# A helical minibinder against a bacterial DUF2018 protein

The starting design is a 75-residue minibinder of three helices, which lays its second helix against a largely helical surface of a bacterial DUF2018 domain-containing protein. Every structure and change in binding described here comes from computational prediction, not from measurement.

Target sequence: MMLKIDKSQGWFQKLDGGYEEIDKITKEDLLRIMEKILDSDIEMEEYNEEKIKNQAHQVVYKSIYNNLKSLKDRKEEFKDNTERLYQEQYNKYVAK

Starting design: SYFERELNKMRSLRDELKEAVENGEPIEKPLFILRGALAKIVQLKQILKEFFGPSADEEVAQIDEVLAEVIEIMN

Computed backbone of the complex, before any changes:
Amino acid sequence: MMLKIDKSQGWFQKLDGGYEEIDKITKEDLLRIMEKILDSDIEMEEYNEEKIKNQAHQVVYKSIYNNLKSLKDRKEEFKDNTERLYQEQYNKYVAK
Amino acid sequence: SYFERELNKMRSLRDELKEAVENGEPIEKPLFILRGALAKIVQLKQILKEFFGPSADEEVAQIDEVLAEVIEIMN
Repeated sequence: MMLKIDKSQGWFQKLDGGYEEIDKITKEDLLRIMEKILDSDIEMEEYNEEKIKNQAHQVVYKSIYNNLKSLKDRKEEFKDNTERLYQEQYNKYVAK
Repeated sequence: SYFERELNKMRSLRDELKEAVENGEPIEKPLFILRGALAKIVQLKQILKEFFGPSADEEVAQIDEVLAEVIEIMN
């Protein structure tokens, strides 16, 4: 579970498998998680404002969840676009 | 950092390819390994552009620089 809600707080899974509060998530954490969404099938607990007590944590969890969900829902489109761009670059470095 | 690790993998492969070309050595093996790294760095570039926008312009520029260098080596 990459994102979860527990003890009235939002959490994200770190590289070592431990969890940290969602408001401490970094750009590096997001890059890692987004690549994992594209490379594998990950689970994320749906945002539910009734389960999160702190309003600041509600805003952060909702924002992160919505962005990651958007990428997950568009996974095939994103991979198709990546393949197209990859083929363009590959053709440039092998073409004469 | 995660970004730096992925970029440095690409830079290392670029240098390996450049050395093989300069020494007149076969390049098939470096090119094969580079193919996988290229796919990964293109994926990373797309993530940076779509989800981080202008705040990742420096990272995107670093990726573009490495890609341009690889193309130049092959020309």

At one end of helix 2, binder I47, L48, F51 and F52 cover a hydrophobic patch that includes target L31, M34, L38 and L71. Salt bridges surround it, joining binder K40 to target E35 and D39, binder E50 to target R74, and binder E59 to target K27. The earlier part of helix 2 and the end of helix 3 meet target Y86, Y90 and Y93, while the binder's N-terminus hydrogen-bonds to target E28 and E35. This is the initial working design, the one on which substitutions are made until another replaces it.

## The charged rim and the end of helix 3

K40A, in the middle of binder helix 2, is predicted to bind worse. Alanine cannot form the lysine's salt bridges with target E35 and D39, and the binder no longer takes up a reliable position. A positive charge probably helps beside these two acids. The starting design stays.

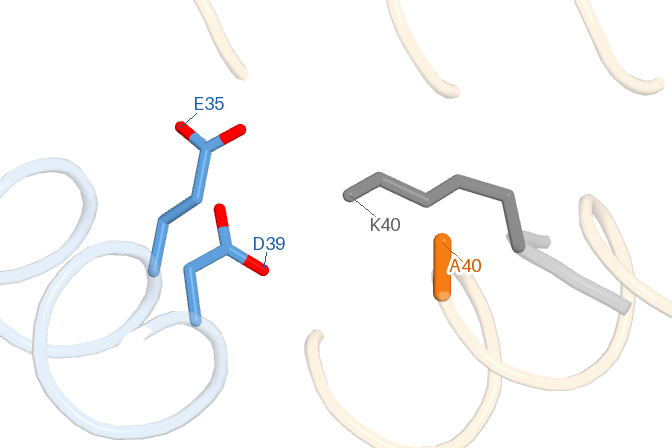
K40A beside target E35 and D39, with the old side chain gray, the new one orange and target residues blue. These views use one predicted model apiece and draw its polar contacts as dashes; the description keeps to bonds found in a majority of the models.

With E50K/I71E, computed binding goes down. The binder's placement becomes uncertain, leaving only the old contacts as a guide. E50K turns the partner of target R74 into a like charge, and I71E puts an acid where helix 3 rested against target K92 and Y93. Either could be responsible, and neither is kept.

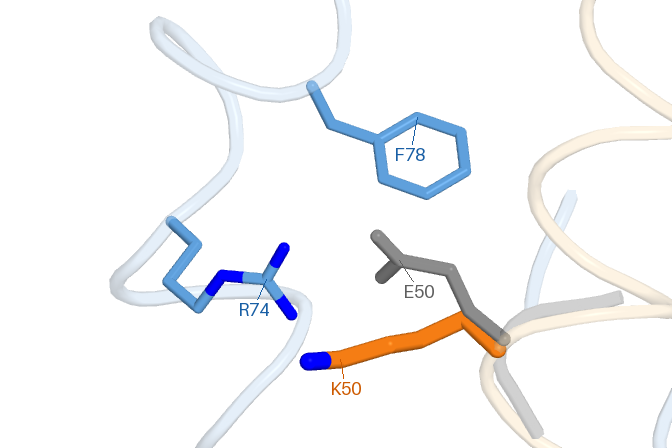
E50K overlaid on the earlier pose, near target R74 and F78.

I71F/N75Q, at the binder's C-terminal end, is predicted to bind better. The phenylalanine lies against target Q89, whereas isoleucine met target K92 and Y93. Binder Q75 makes a backbone hydrogen bond to target K96, where asparagine had no lasting partner. Binder L38 and V70 leave target Y93, and binder A39 leaves target Y86, so the larger ring may reseat this end of the bundle. The two effects cannot be separated here, and both substitutions enter the working design.

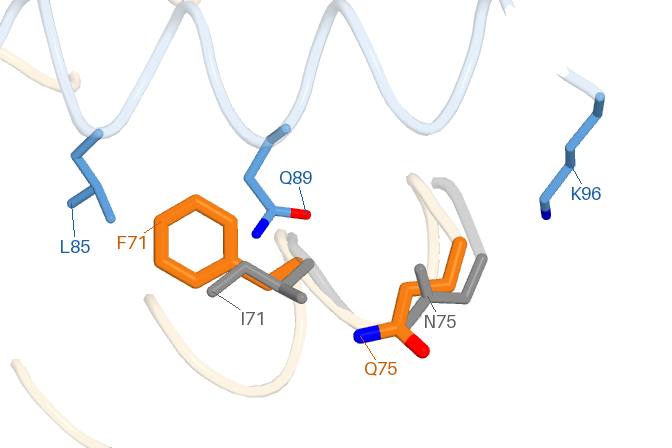
I71F/N75Q with target L85, Q89 and K96, the old binder overlaid on the new pose.

## Along helix 2

Q43R leaves computed binding about the same. The arginine keeps glutamine's contact with target L38, reaches target T82 and forms salt bridges with target E35 and D39. Meanwhile, binder K40 loses its bridge to target D39 and binder F52 slips off target M34. The new charge may largely duplicate what the lysine supplies, and it is not adopted.

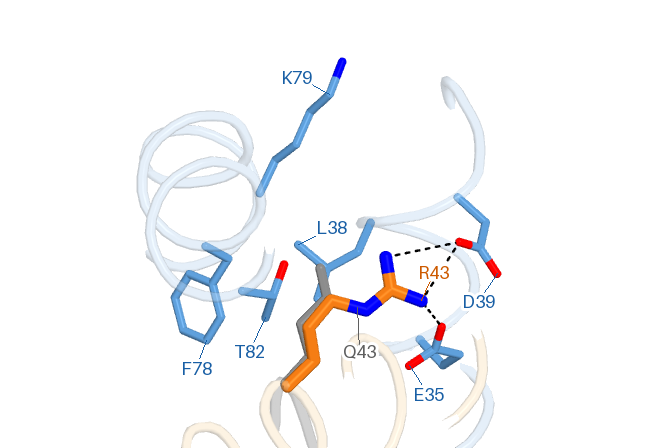
Q43R among target E35, L38, D39 and T82.

E28F/R35I, early in helix 2, is predicted to diminish binding. Binder position 28 makes no persistent target contact with either side chain. Binder R35, however, pairs with target E83 and lies along target Y86, while the shorter, uncharged isoleucine only grazes that ring. Elsewhere, binder Y2 gains target R32, binder E6 nears the like-charged target E35, and binder F52 loses target M34. Removing the arginine is the likelier cause, though it is not tested alone. Both substitutions are dropped.

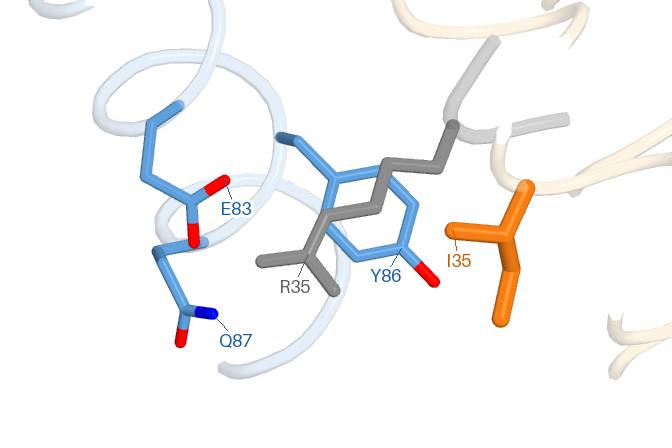
R35I facing target E83, Y86 and Q87.

F32W makes no appreciable difference to predicted binding. The phenylalanine only brushes target Y86, and tryptophan finds no stable contact, suggesting that this position is too peripheral to use a larger ring. The working design keeps F32.

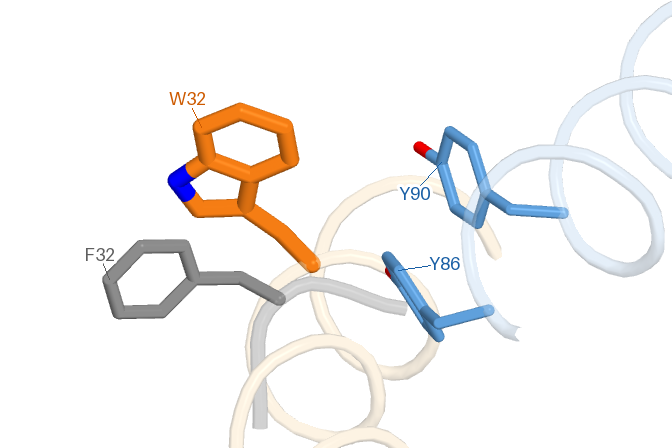
F32W near target Y86 and Y90.

## The hydrophobic patch and its borders

For F51I/F52E, at the end of helix 2, computed binding goes down sharply. In the working design, binder F51 covers target M34, N67 and L71, and binder F52 covers target K27, L30, L31 and M34. The variant has no dependable bound arrangement. Shrinking one side chain and charging the other probably removes much of the hydrophobic packing while pushing a carboxylate toward a greasy surface. Both rings stay.

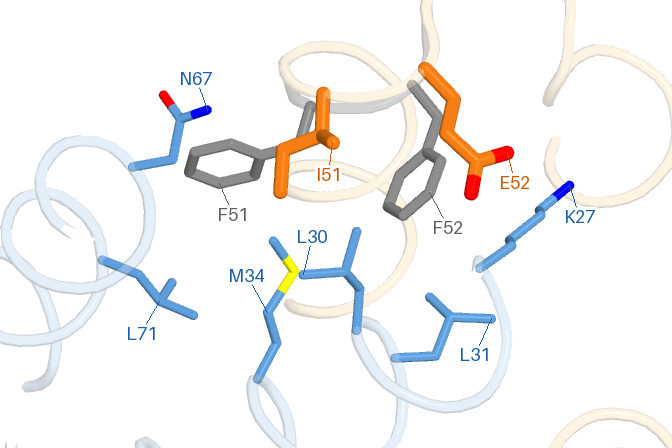
F51I/F52E overlaid on the earlier pose, with target K27, L30, L31, M34, N67 and L71.

E59D shortens an acidic side chain on helix 3 and is predicted to bind worse. Aspartate preserves the salt bridge with target K27, and binder L31 and M74 even gain contact with target Y93. These contacts do not explain the decline. The glutamate is retained.

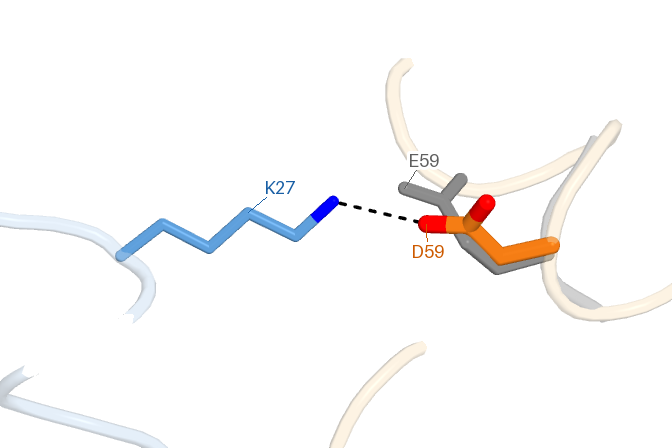
E59D opposite target K27.

I47M/E59D is also predicted to diminish binding. Binder I47 on helix 2 touches target M34, E35, L38 and L71, of which methionine keeps only M34 and L71. Binder L48 and F52 lose target L31, and binder F51 trades target L71 for L30. Binder D59 still pairs with target K27, and binder R5 gains a bridge to target E35. The branched isoleucine may fit the patch more snugly, but E59D is unfavorable alone, so methionine's share is unclear. Neither is carried forward.

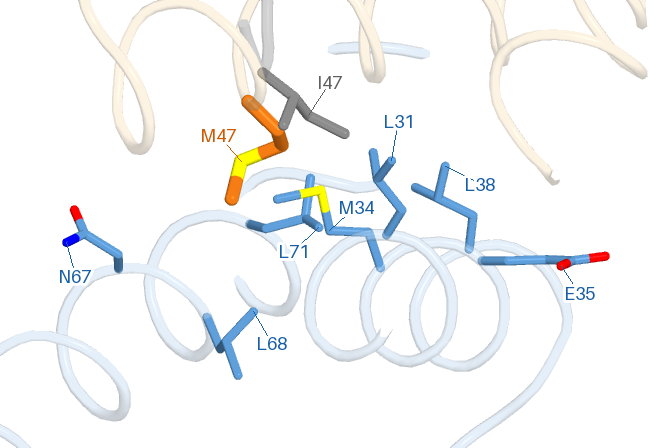
I47M among target L31, M34, E35, L38 and L71.

## Both ends of helix 2

Computed binding goes down with I27L/L44F. Beforehand, binder I27 rests on target Y93, and binder L44 lightly touches target L31 and E35. Afterwards, the binder cannot be placed with any certainty. A rigid ring may crowd position 44, or leucine's different branching may suit the tyrosine less well. The working design is unchanged.

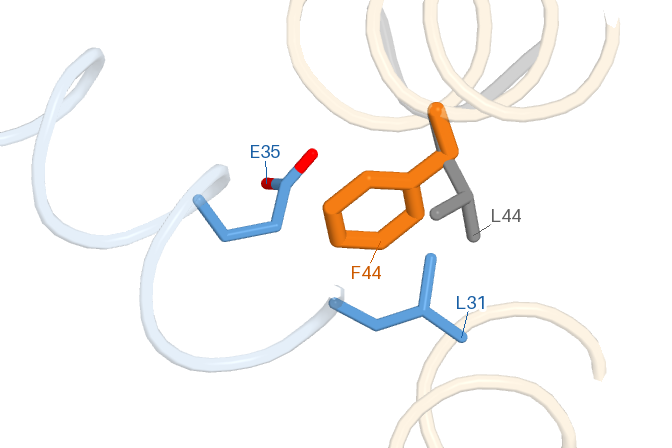
L44F overlaid on the earlier pose, beside target L31 and E35.

R35Y/E50Y is predicted to bind far worse. Neutral tyrosines cannot replace the salt bridges from binder R35 to target E83 and from binder E50 to target R74, and no well-defined complex emerges. These widely spaced charge pairs plausibly hold helix 2 in register, although the added bulk could matter too. The pair is set aside.

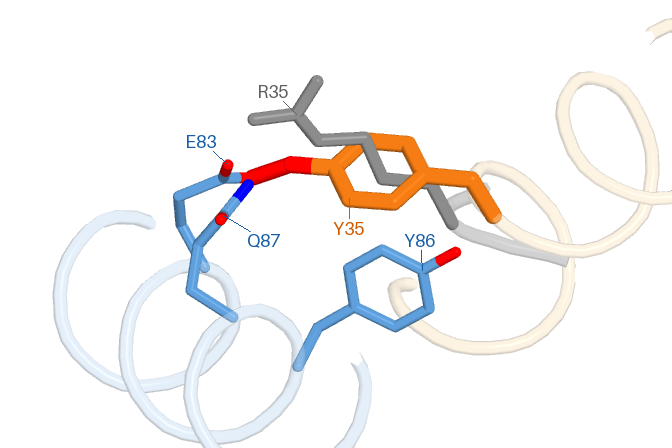
R35Y with target E83, Y86 and Q87.

With L48Q/E50H, predicted binding falls. Binder L48 sits against target L31, whereas the polar glutamine only skims target K27 and L31. Histidine at binder position 50 gives up the bridge to target R74 without finding another partner, and binder F52 loses target L30 and M34. Both substitutions could loosen the hold on the patch, and neither is kept.

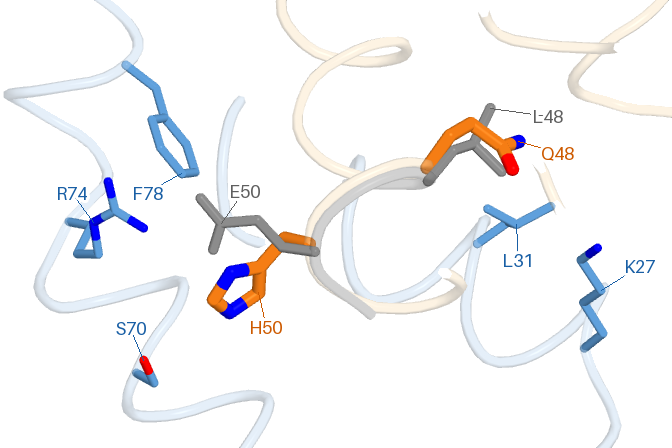
L48Q/E50H near target K27, L31, R74 and F78.

P30V, early in helix 2, is predicted to boost binding greatly. Proline has no consistent target contact, while valine sits against target Y93. Valine also restores the backbone NH that proline lacks, so the gain may reflect a more regular helix as well as new hydrophobic contact. Farther away, binder Y2 settles against target E28 and R32. The improvement comes even though binder E6 approaches the like-charged target E35, binder K40 loses its bridge to target D39, and binder F52 leaves target L30. P30V joins the working design.

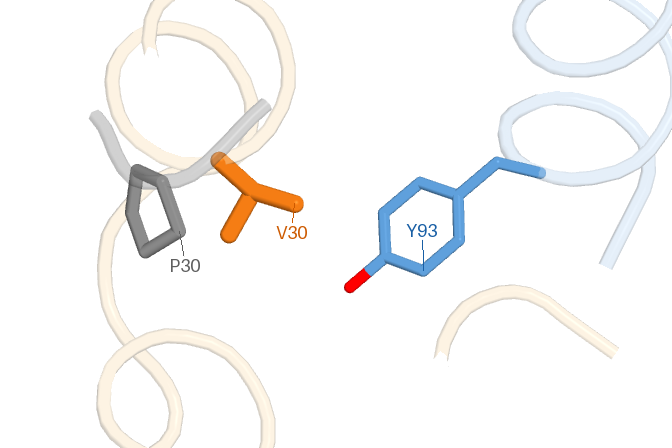
P30V beside target Y93.

## The C-terminus and the face of helix 2

Computed binding holds roughly steady with G36S/Q75N. Neither glycine nor serine at binder position 36 engages the target consistently. Binder Q75 by now makes only glancing contact with target K96, and asparagine forms a backbone hydrogen bond there, while binder V42 gains target N81. Since reverting position 75 shows no clear cost in this pair, I71F probably supplied most of the earlier gain from I71F/N75Q. The working design keeps G36 and Q75.

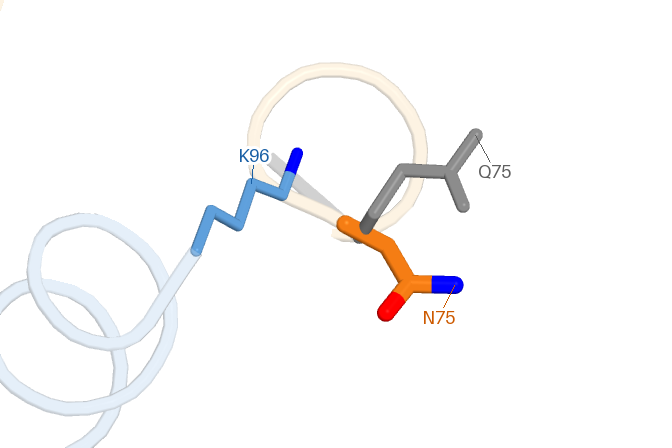
Q75N next to target K96.

L44K, midway along helix 2, is predicted to bind worse. Leucine now lies against target E35, and lysine turns that contact into a salt bridge. However, binder Y2 loses its packing against the same glutamate, and binder F3 loses its backbone hydrogen bond to target E28. Binder V42 also replaces binder L38 against target L85. The lysine may disturb the binder's N-terminus to reach an acid that binder K40 already serves. Leucine stays.

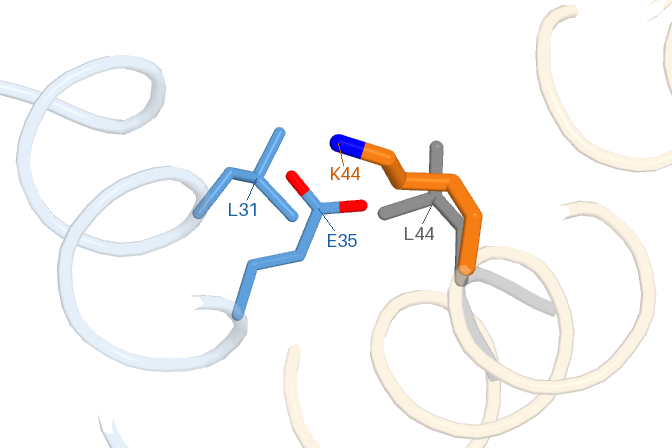
L44K with target L31 and E35.

F51I on its own sends computed binding down. The ring spans target M34, N67 and L71, but isoleucine reaches only M34, so hydrophobicity without reach appears insufficient. The larger fall with F51I/F52E suggests that F52E added harm of its own, although that pair was made on an earlier working design. Binder F51 is retained.

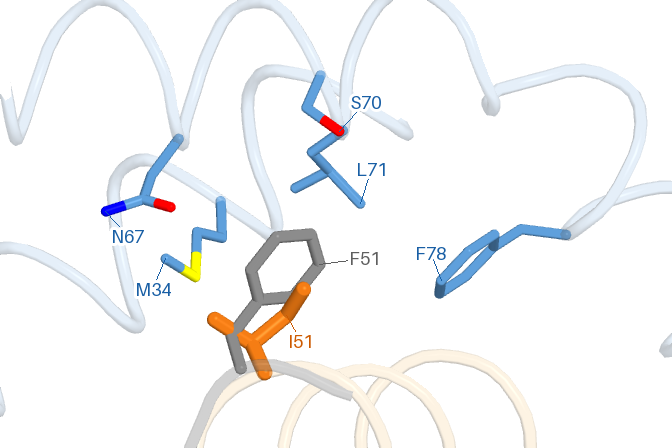
F51I among target M34, N67, L71 and F78.

## The whole interface

The best design carries P30V/I71F/N75Q and is predicted to bind far better than the start, with a confidently modelled interface.

Final design: SYFERELNKMRSLRDELKEAVENGEPIEKVLFILRGALAKIVQLKQILKEFFGPSADEEVAQIDEVLAEVFEIMQ

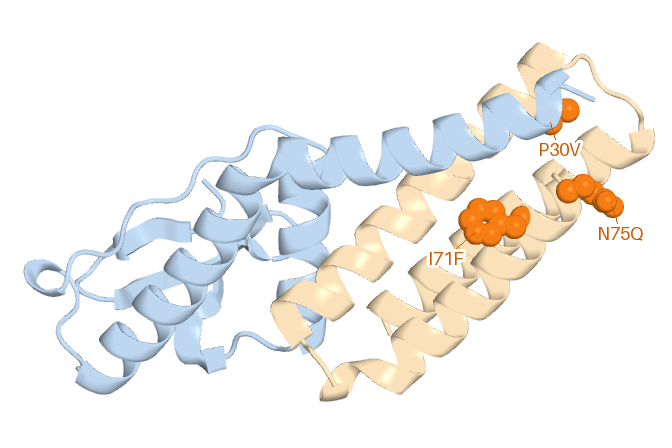
The final complex, with the target pale blue, the binder pale orange and the side chains of P30V, I71F and N75Q as orange spheres.

The predictions favor a binder that covers two separate surfaces with nonpolar side chains. Around target L31, M34 and L71, they favor aromatic rings at binder positions 51 and 52, supported by the aliphatic L44, I47 and L48. Along the target's tyrosine-rich stretch, they favor valine over proline at binder position 30, joining binder I27 against target Y93, and probably phenylalanine at binder position 71 against target L85 and Q89.

Around these surfaces, the preferred charges are complementary: binder K40 for target E35, binder R35 for target E83, binder E50 for target R74, and glutamate rather than aspartate at binder position 59 for target K27. The case for binder positions 27, 35, 47, 48, 50 and 52 rests on paired substitutions and is less certain. The predictions argue against removing these charges, shrinking the two rings on the hydrophobic patch or putting polar side chains into it. Extra positive charge at binder position 43 or 44 forms new salt bridges but brings no computed gain in binding.